Designing a small binder for a NIPSNAP domain-containing protein

A phenylalanine sits in a loop of the target, a NIPSNAP domain-containing protein from Bacteroidota, and offers its ring to a helical binder of 93 residues. None of the binders here has been made or tested, so every structure and every effect on binding is a prediction.

The target sequence is: MRKIITLLTVLLVSSLVMGQNQERLSVHFFDVPQNLESEFLKFNSEVNKTLENAGYGKNFYKLYRVKNSDQEKTLRYFQISSYTSDKHYEMTHDVGKEYEDLWNEMWDSEIGKKVWTFDNKTHIYRKVFRVEN

The starting binder is: SDKEEEIRTLRRIIYGLFEARGGSLGRVQFFNEMLDRLEEILPDLDEEIRRELIRIMSELIDMVDDFEIKMDLKLELFNIAEENGVLEVLEEQ

Computed backbone of the complex, before any changes:
Amino acid sequence: MRKIITLLTVLLVSSLVMGQNQERLSVHFFDVPQNLESEFLKFNSEVNKTLENAGYGKNFYKLYRVKNSDQEKTLRYFQISSYTSDKHYEMTHDVGKEYEDLWNEMWDSEIGKKVWTFDNKTHIYRKVFRVEN
Amino acid sequence: SDKEEEIRTLRRIIYGLFEARGGSLGRVQFFNEMLDRLEEILPDLDEEIRRELIRIMSELIDMVDDFEIKMDLKLELFNIAEENGVLEVLEEQ
Repeated sequence: MRKIITLLTVLLVSSLVMGQNQERLSVHFFDVPQNLESEFLKFNSEVNKTLENAGYGKNFYKLYRVKNSDQEKTLRYFQISSYTSDKHYEMTHDVGKEYEDLWNEMWDSEIGKKVWTFDNKTHIYRKVFRVEN
Repeated sequence: SDKEEEIRTLRRIIYGLFEARGGSLGRVQFFNEMLDRLEEILPDLDEEIRRELIRIMSELIDMVDDFEIKMDLKLELFNIAEENGVLEVLEEQ
């Protein structure tokens, strides 16, 4: 009997009842192909409208573009969203059919495949937790 | 072998923990807690166990219906796999 498997099981079971209630950001860094940029910005605006209509405020997905002189040094866009808890995160992803349809369309699209890459180089995701001081 | 039996047991336990979580919120909590815990322990595990844990998490994440949640989870899993030298497990899929 492997002690490692037993210890792992106990650790996993003991920790799974806790939810995350710490304030955090989701920060996404990525490029958008220049010829698809206008269409991506329209998508970001449309998704933000669904969240605004649901009462989560304007510009929930805050999209920032890197200053032109620095774009050769880093990914060109940062998208930032803020969450107060796991529940808040889940609620802002259960916004309704228009929200779901927008994401389903994006995920299946040429833009989606080029922006949401899984190589830790051309799309980077960071969970960023608030530090108290 | 003993290793194969350990892997089957581990898979059964993790899938059981996932299936016991009710609703969308329970799944979010499961993934956040499990990924955080895996990040702590993966450096101490042998490569075959690391690879299998990453593979199991990939399979479970693929079951998530919300694309934005799924995308966030996949990005986090890829980062964890790269940090632990087993990224190729995810690229085989």

That phenylalanine is the target's Phe118. The binder's fourth helix lies along it and the target's Trp107, Tyr89 and Tyr125, while the second helix meets the target's Asp86 and Glu90. Every change is made to the binder and judged against the running best, initially the starting design.

Is arginine in place of Phe78 favourable or unfavourable for binding? Favourable, by prediction, and this variant becomes the running best. The fourth-helix phenylalanine lay against the target's Phe118 and made a backbone hydrogen bond to Asn120. Arginine touches both and hydrogen-bonds to the Phe118 backbone, so a long chain with a polar tip may suit this loop better.

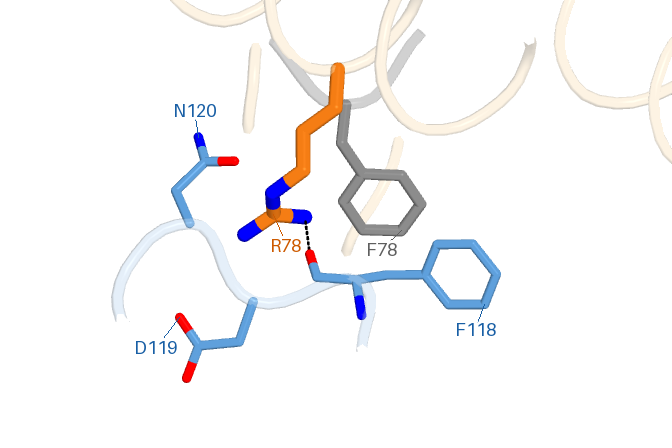
Arginine in place of Phe78 beside the target's Phe118 and Asn120, with the old side chain gray, the new one orange and target residues blue. Here and below, any dashes link polar atoms that lie close in one sampled model; the text counts only contacts that most of the models share.

Would you expect alanine in place of Glu6, with lysine in place of Arg78, to help the binder engage the target? No, predicted engagement seems unaffected, and neither is kept. Lysine reproduces arginine's loop contacts. In the first helix, glutamate rested on the target's Ile4 and Ile5, whereas alanine only grazes Ile4.

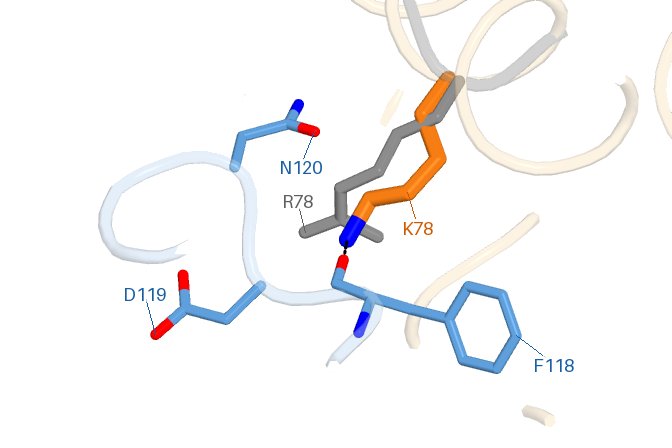
Lysine in place of Arg78 near the target's Phe118 and Asn120.

Is the effect on affinity of methionine in place of Leu75, with lysine in place of Glu76, positive, negative or null? Strongly negative in the model, and both are dropped. These fourth-helix residues had covered the target's Phe118, His123 and Tyr125, with Glu76 forming a salt bridge to Lys127. The variant cannot be placed reliably. Setting lysine against lysine is a plausible cause, though methionine may contribute.

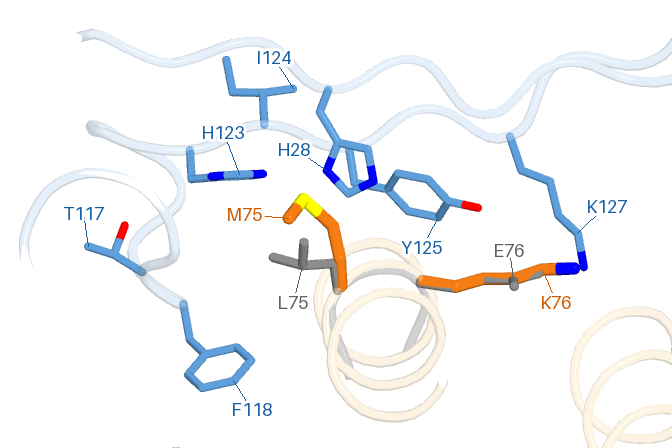
Methionine in place of Leu75 and lysine in place of Glu76, overlaid on the earlier pose near the target's Phe118, Tyr125 and Lys127.

Are isoleucine in place of Glu6 and asparagine in place of Asp66 favourable or unfavourable? The pair is predicted to be favourable and joins the running best. Isoleucine lies against the target's hydrophobic Met1 and Ile5, where glutamate met Ile4 and Ile5. In a binder loop, aspartate barely reached the target's His93, but asparagine hydrogen-bonds to its backbone. Either could account for the gain.

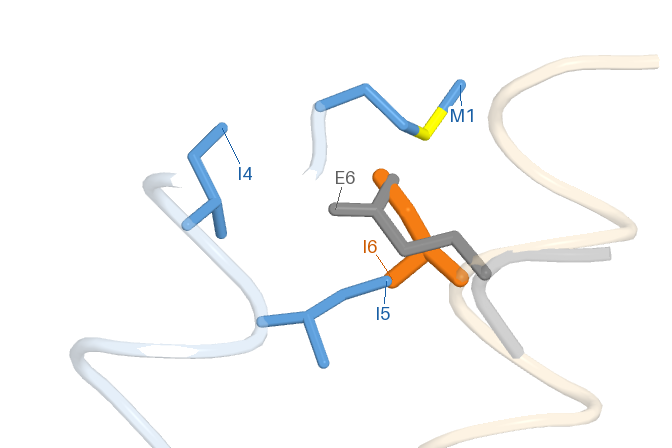
Isoleucine in place of Glu6 near the target's Met1, Ile4 and Ile5.

Would glutamate in place of Asp72 help engagement? It looks unaffected in the model, so aspartate stays. Both acids, reaching from the fourth helix, hydrogen-bond to the target's His28 and Tyr89 and touch Tyr125. The longer glutamate also bonds to Ser26, without evident benefit.

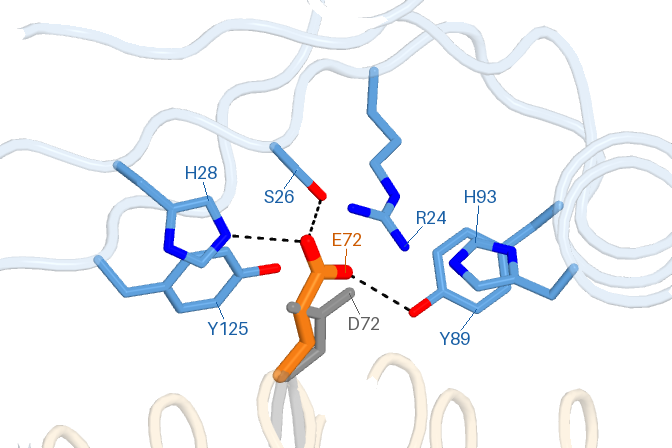
Glutamate in place of Asp72 among the target's Ser26, His28, Tyr89 and Tyr125.

What is the effect on affinity of threonine in place of Ile56, arginine in place of Phe67 and serine in place of Glu68? It is predicted to be positive, and all three enter the running best. Position 56, in the third helix, has no lasting target contact either way. In the fourth, arginine keeps phenylalanine's contact with the target's Trp107 and adds a salt bridge to Asp108. Serine gives up glutamate's hydrogen bonds to the target's Tyr61, Tyr99 and Trp103. The new charge pair may help, but its share is unknown.

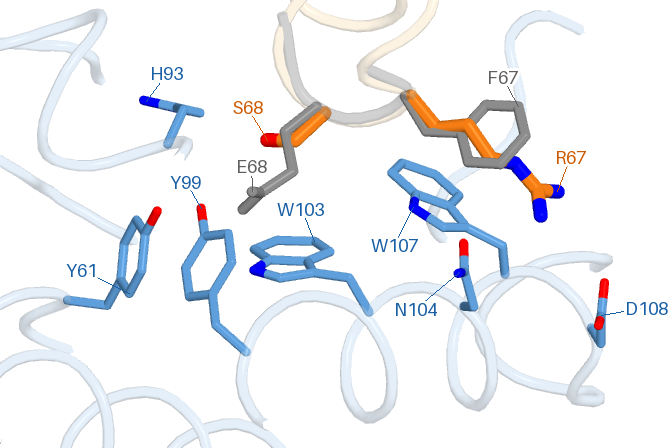
Arginine in place of Phe67 and serine in place of Glu68 near the target's Trp103, Trp107 and Asp108.

Are glutamine in place of Leu25 and proline in place of Glu76 favourable or unfavourable? Unfavourable, the model says, and both are discarded. The second-helix leucine rested on the target's Asp86, Lys87 and Glu90, while glutamine only brushes the last two. Proline still touches the target's Tyr125 but loses the Lys127 salt bridge and may strain its helix.

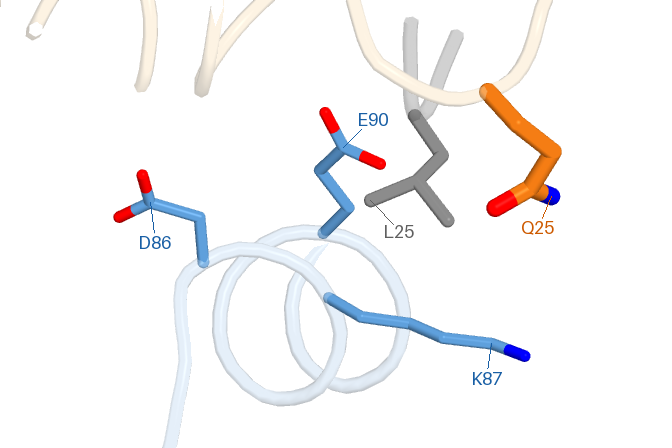
Glutamine in place of Leu25 near the target's Asp86, Lys87 and Glu90.

Would you expect lysine in place of Leu10, aspartate in place of Asn32 and phenylalanine in place of Glu33 to help? No, they should greatly hinder predicted engagement, and none is kept. Asn32, in the second helix, hydrogen-bonded to the target's Asp86 and Lys127. Aspartate pairs with the target's Arg24 and Lys127 but sits near Asp86, which probably repels it. Lysine retains leucine's contact with the target's Leu8 and adds Ile4, while phenylalanine trades a faint touch on Gln20 for Ser14 and Ser15.

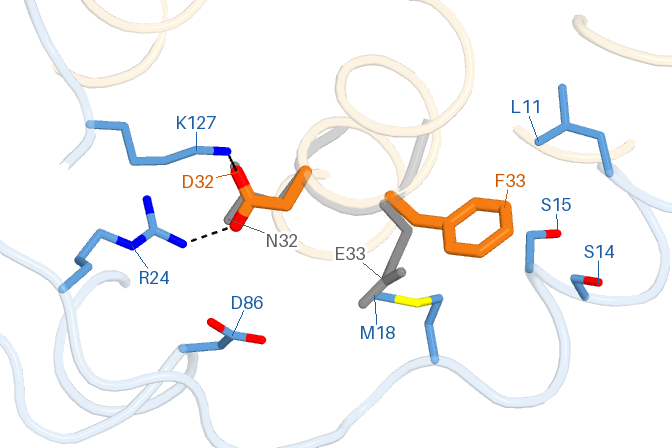
Aspartate in place of Asn32 and phenylalanine in place of Glu33 near the target's Ser15, Arg24, Asp86 and Lys127.

Is the effect of proline in place of Arg67, glutamate in place of Ser68 and methionine in place of Leu75 positive, negative or null? Computed affinity falls sharply, so the running best stands. Glutamate recovers its earlier hydrogen bonds, and methionine reaches the target's Phe118 and His123 as well as Tyr125. Proline still meets the target's Trp107 but cannot pair with Asp108, a loss that may outweigh the added contacts.

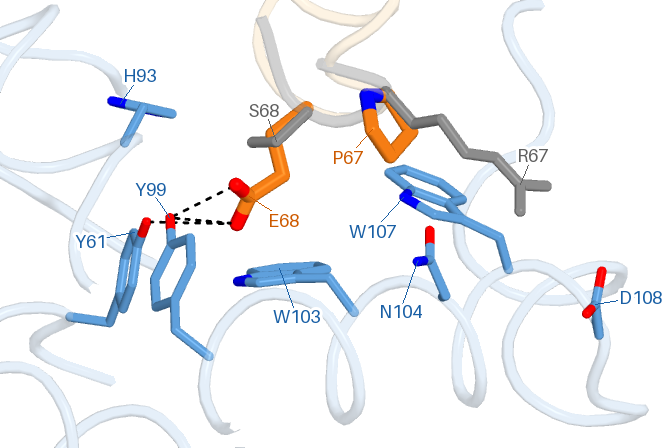
Proline in place of Arg67 and glutamate in place of Ser68 near the target's Tyr61, Trp107 and Asp108.

Are glutamate in place of Val28, methionine in place of Leu75 and methionine in place of Asn79 favourable or unfavourable? They are predicted to be very unfavourable and are set aside. The second-helix valine lay against the target's Asp86, Tyr89 and Glu90, so glutamate brings negative charge between two acids. Met79 forfeits asparagine's hydrogen bonds to the target's Arg126 and Tyr125 backbone. Met75 adds contacts with the target's His28 and Phe118, but it has now appeared in three poor variants, never alone.

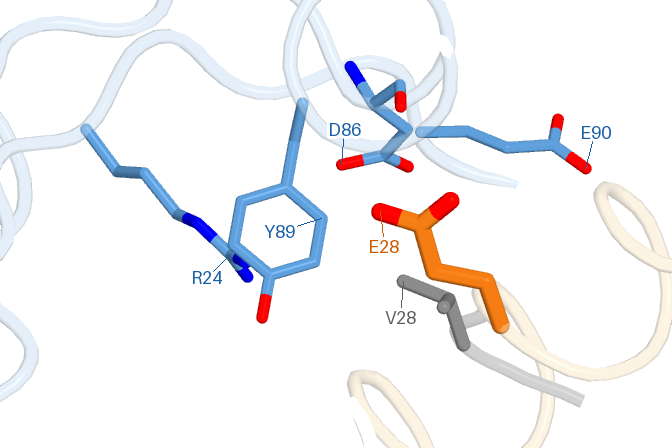
Glutamate in place of Val28 near the target's Asp86, Tyr89 and Glu90.

Would glutamate in place of Asn32, valine in place of Met34 and leucine in place of Glu76 help engagement? No, the model expects them to hinder it, and none is retained. Like aspartate, Glu32 pairs with the target's Arg24 and Lys127 while crowding the like-charged Asp86. Leucine keeps contact with the target's Tyr125 and Lys127 but makes no salt bridge. Valine's new contact with the target's Leu16 apparently cannot compensate.

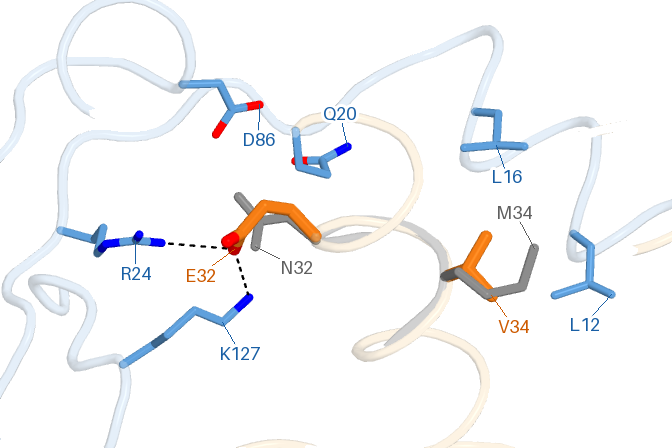
Glutamate in place of Asn32 and valine in place of Met34 near the target's Leu16, Arg24, Asp86 and Lys127.

What is the effect on affinity of methionine in place of Leu45? Null, as predicted here, so leucine stays. This loop residue had no regular partner, and methionine's new contact with the target's Lys3 seems to add little.

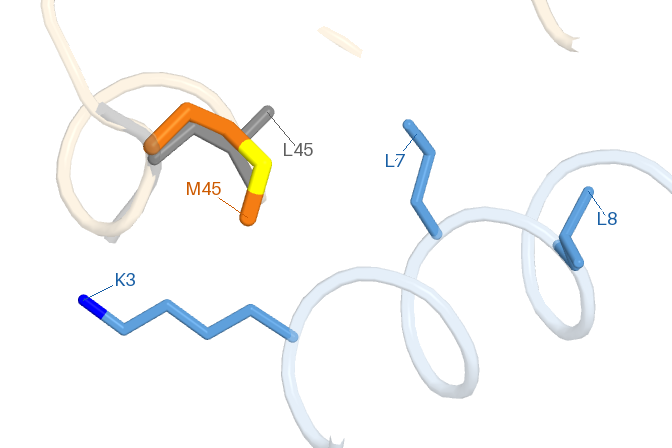
Methionine in place of Leu45 near the target's Lys3.

Are asparagine in place of Ser24, valine in place of Leu25 and glutamate in place of Arg67 favourable or unfavourable? Unfavourable for modelled binding, and all are dropped. Asparagine loses serine's hydrogen bond to the target's Glu90, and the shorter valine no longer reaches Asp86. Glutamate stays against the target's Trp107 but has the wrong charge for Asp108. Any of these losses could matter.

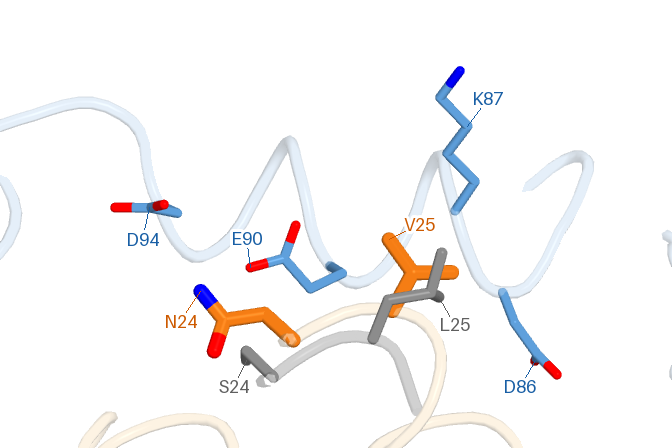
Asparagine in place of Ser24 and valine in place of Leu25 near the target's Asp86, Lys87 and Glu90.

Would you expect phenylalanine in place of Leu17 to help? No, predicted engagement is about the same, and leucine remains. This first-helix position had no consistent contact in the running best. The larger ring reaches the target's Leu12, a reasonable hydrophobic match that brings no clear gain.

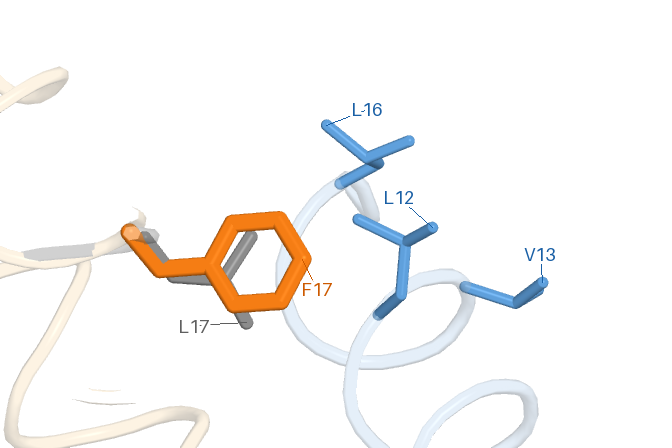
Phenylalanine in place of Leu17 near the target's Leu12 and Leu16.

Is the effect of leucine in place of Ile14, threonine in place of Glu33 and lysine in place of Arg37 positive, negative or null? Null in the calculation, so none is carried forward. Threonine settles against the target's Ser15 and Leu16, where glutamate only skimmed Gln20. Leucine and lysine just graze the target around Leu12, and their predecessors made little or no contact, suggesting a tolerant edge.

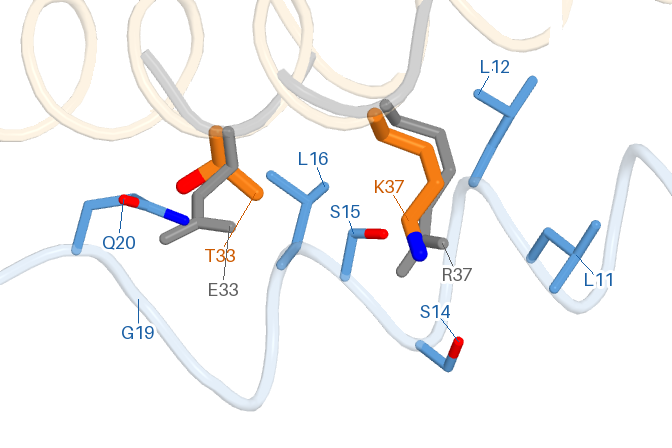
Threonine in place of Glu33 and lysine in place of Arg37 near the target's Leu12, Ser15 and Leu16.

Are alanine in place of Ser24, lysine in place of Arg37 and phenylalanine in place of Met71 favourable or unfavourable? Neither; predicted binding looks neutral, and the running best holds. The fourth-helix methionine touches the target's Trp107, Trp116, Thr117 and Phe118, and phenylalanine adds His28 and His123. Alanine loses the hydrogen bond to the target's Glu90, while lysine, like arginine, scarcely meets Ser14. Gains and losses may cancel.

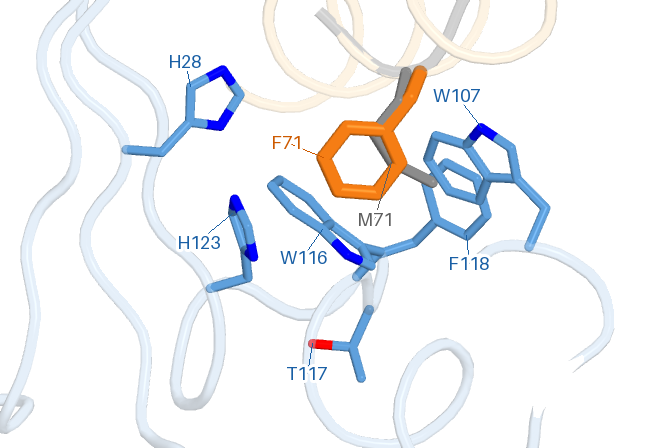
Phenylalanine in place of Met71 among the target's Trp107, Trp116, Phe118 and His123.

Would alanine in place of Arg21, serine in place of Glu33 and methionine in place of Lys74 help engagement? It seems unaffected in the model, and they are not kept. Loop position 21 stays clear of lasting contact. Serine leaves the target's Gln20 to hydrogen-bond to the Ser15 backbone. Methionine lies on the target's Phe118 as lysine did, suggesting that either long chain serves.

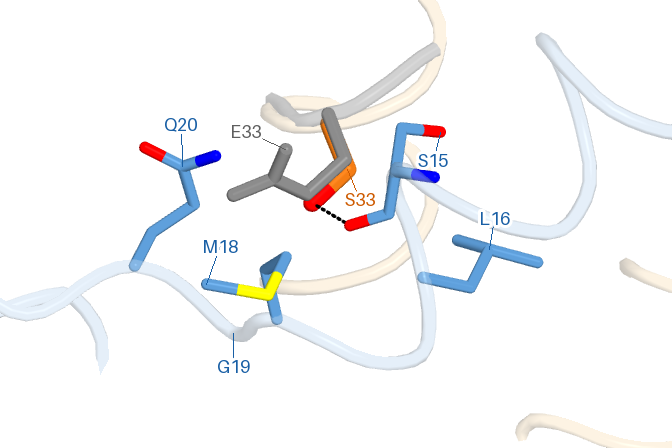
Serine in place of Glu33 near the target's Ser15, Leu16 and Gln20.

The best design overall carries Ile6, Thr56, Asn66, Arg67, Ser68 and Arg78. It has a confidently modelled interface and is predicted to bind far better than the starting binder.

Its sequence is: SDKEEIIRTLRRIIYGLFEARGGSLGRVQFFNEMLDRLEEILPDLDEEIRRELIRTMSELIDMVDNRSIKMDLKLELRNIAEENGVLEVLEEQ

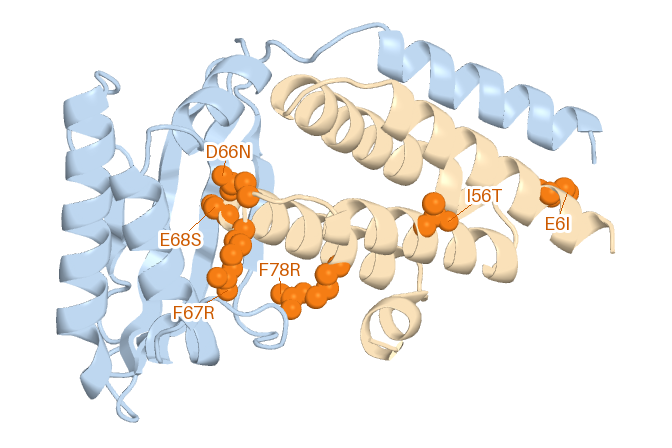
The final complex, with the target pale blue, the binder pale orange and side chains that differ from the start as orange spheres.

The predictions favour a fourth helix that covers the target's aromatic residues and pairs with the charges around them. On the binder, that means arginine at 67 for Trp107 and Asp108, a large hydrophobic residue at 71 for the cluster around Phe118, and an acid at 72 for His28 and Tyr89. Leucine at 75 covers Tyr125, glutamate at 76 meets Lys127, and arginine or lysine at 78 suits the Phe118 loop. Asparagines at 66 and 79 supply hydrogen bonds to the target's backbone.

In the second helix, they favour uncharged residues facing the target's Asp86 and Glu90: leucine at 25, valine at 28 and asparagine at 32. Extra contact with the target's N-terminal helix generally earns little. They disfavour acids at binder positions 28 and 32, losing the salt bridges at 67 and 76, proline in the fourth helix and possibly methionine at 75, although each of these cautions rests on variants with several changes.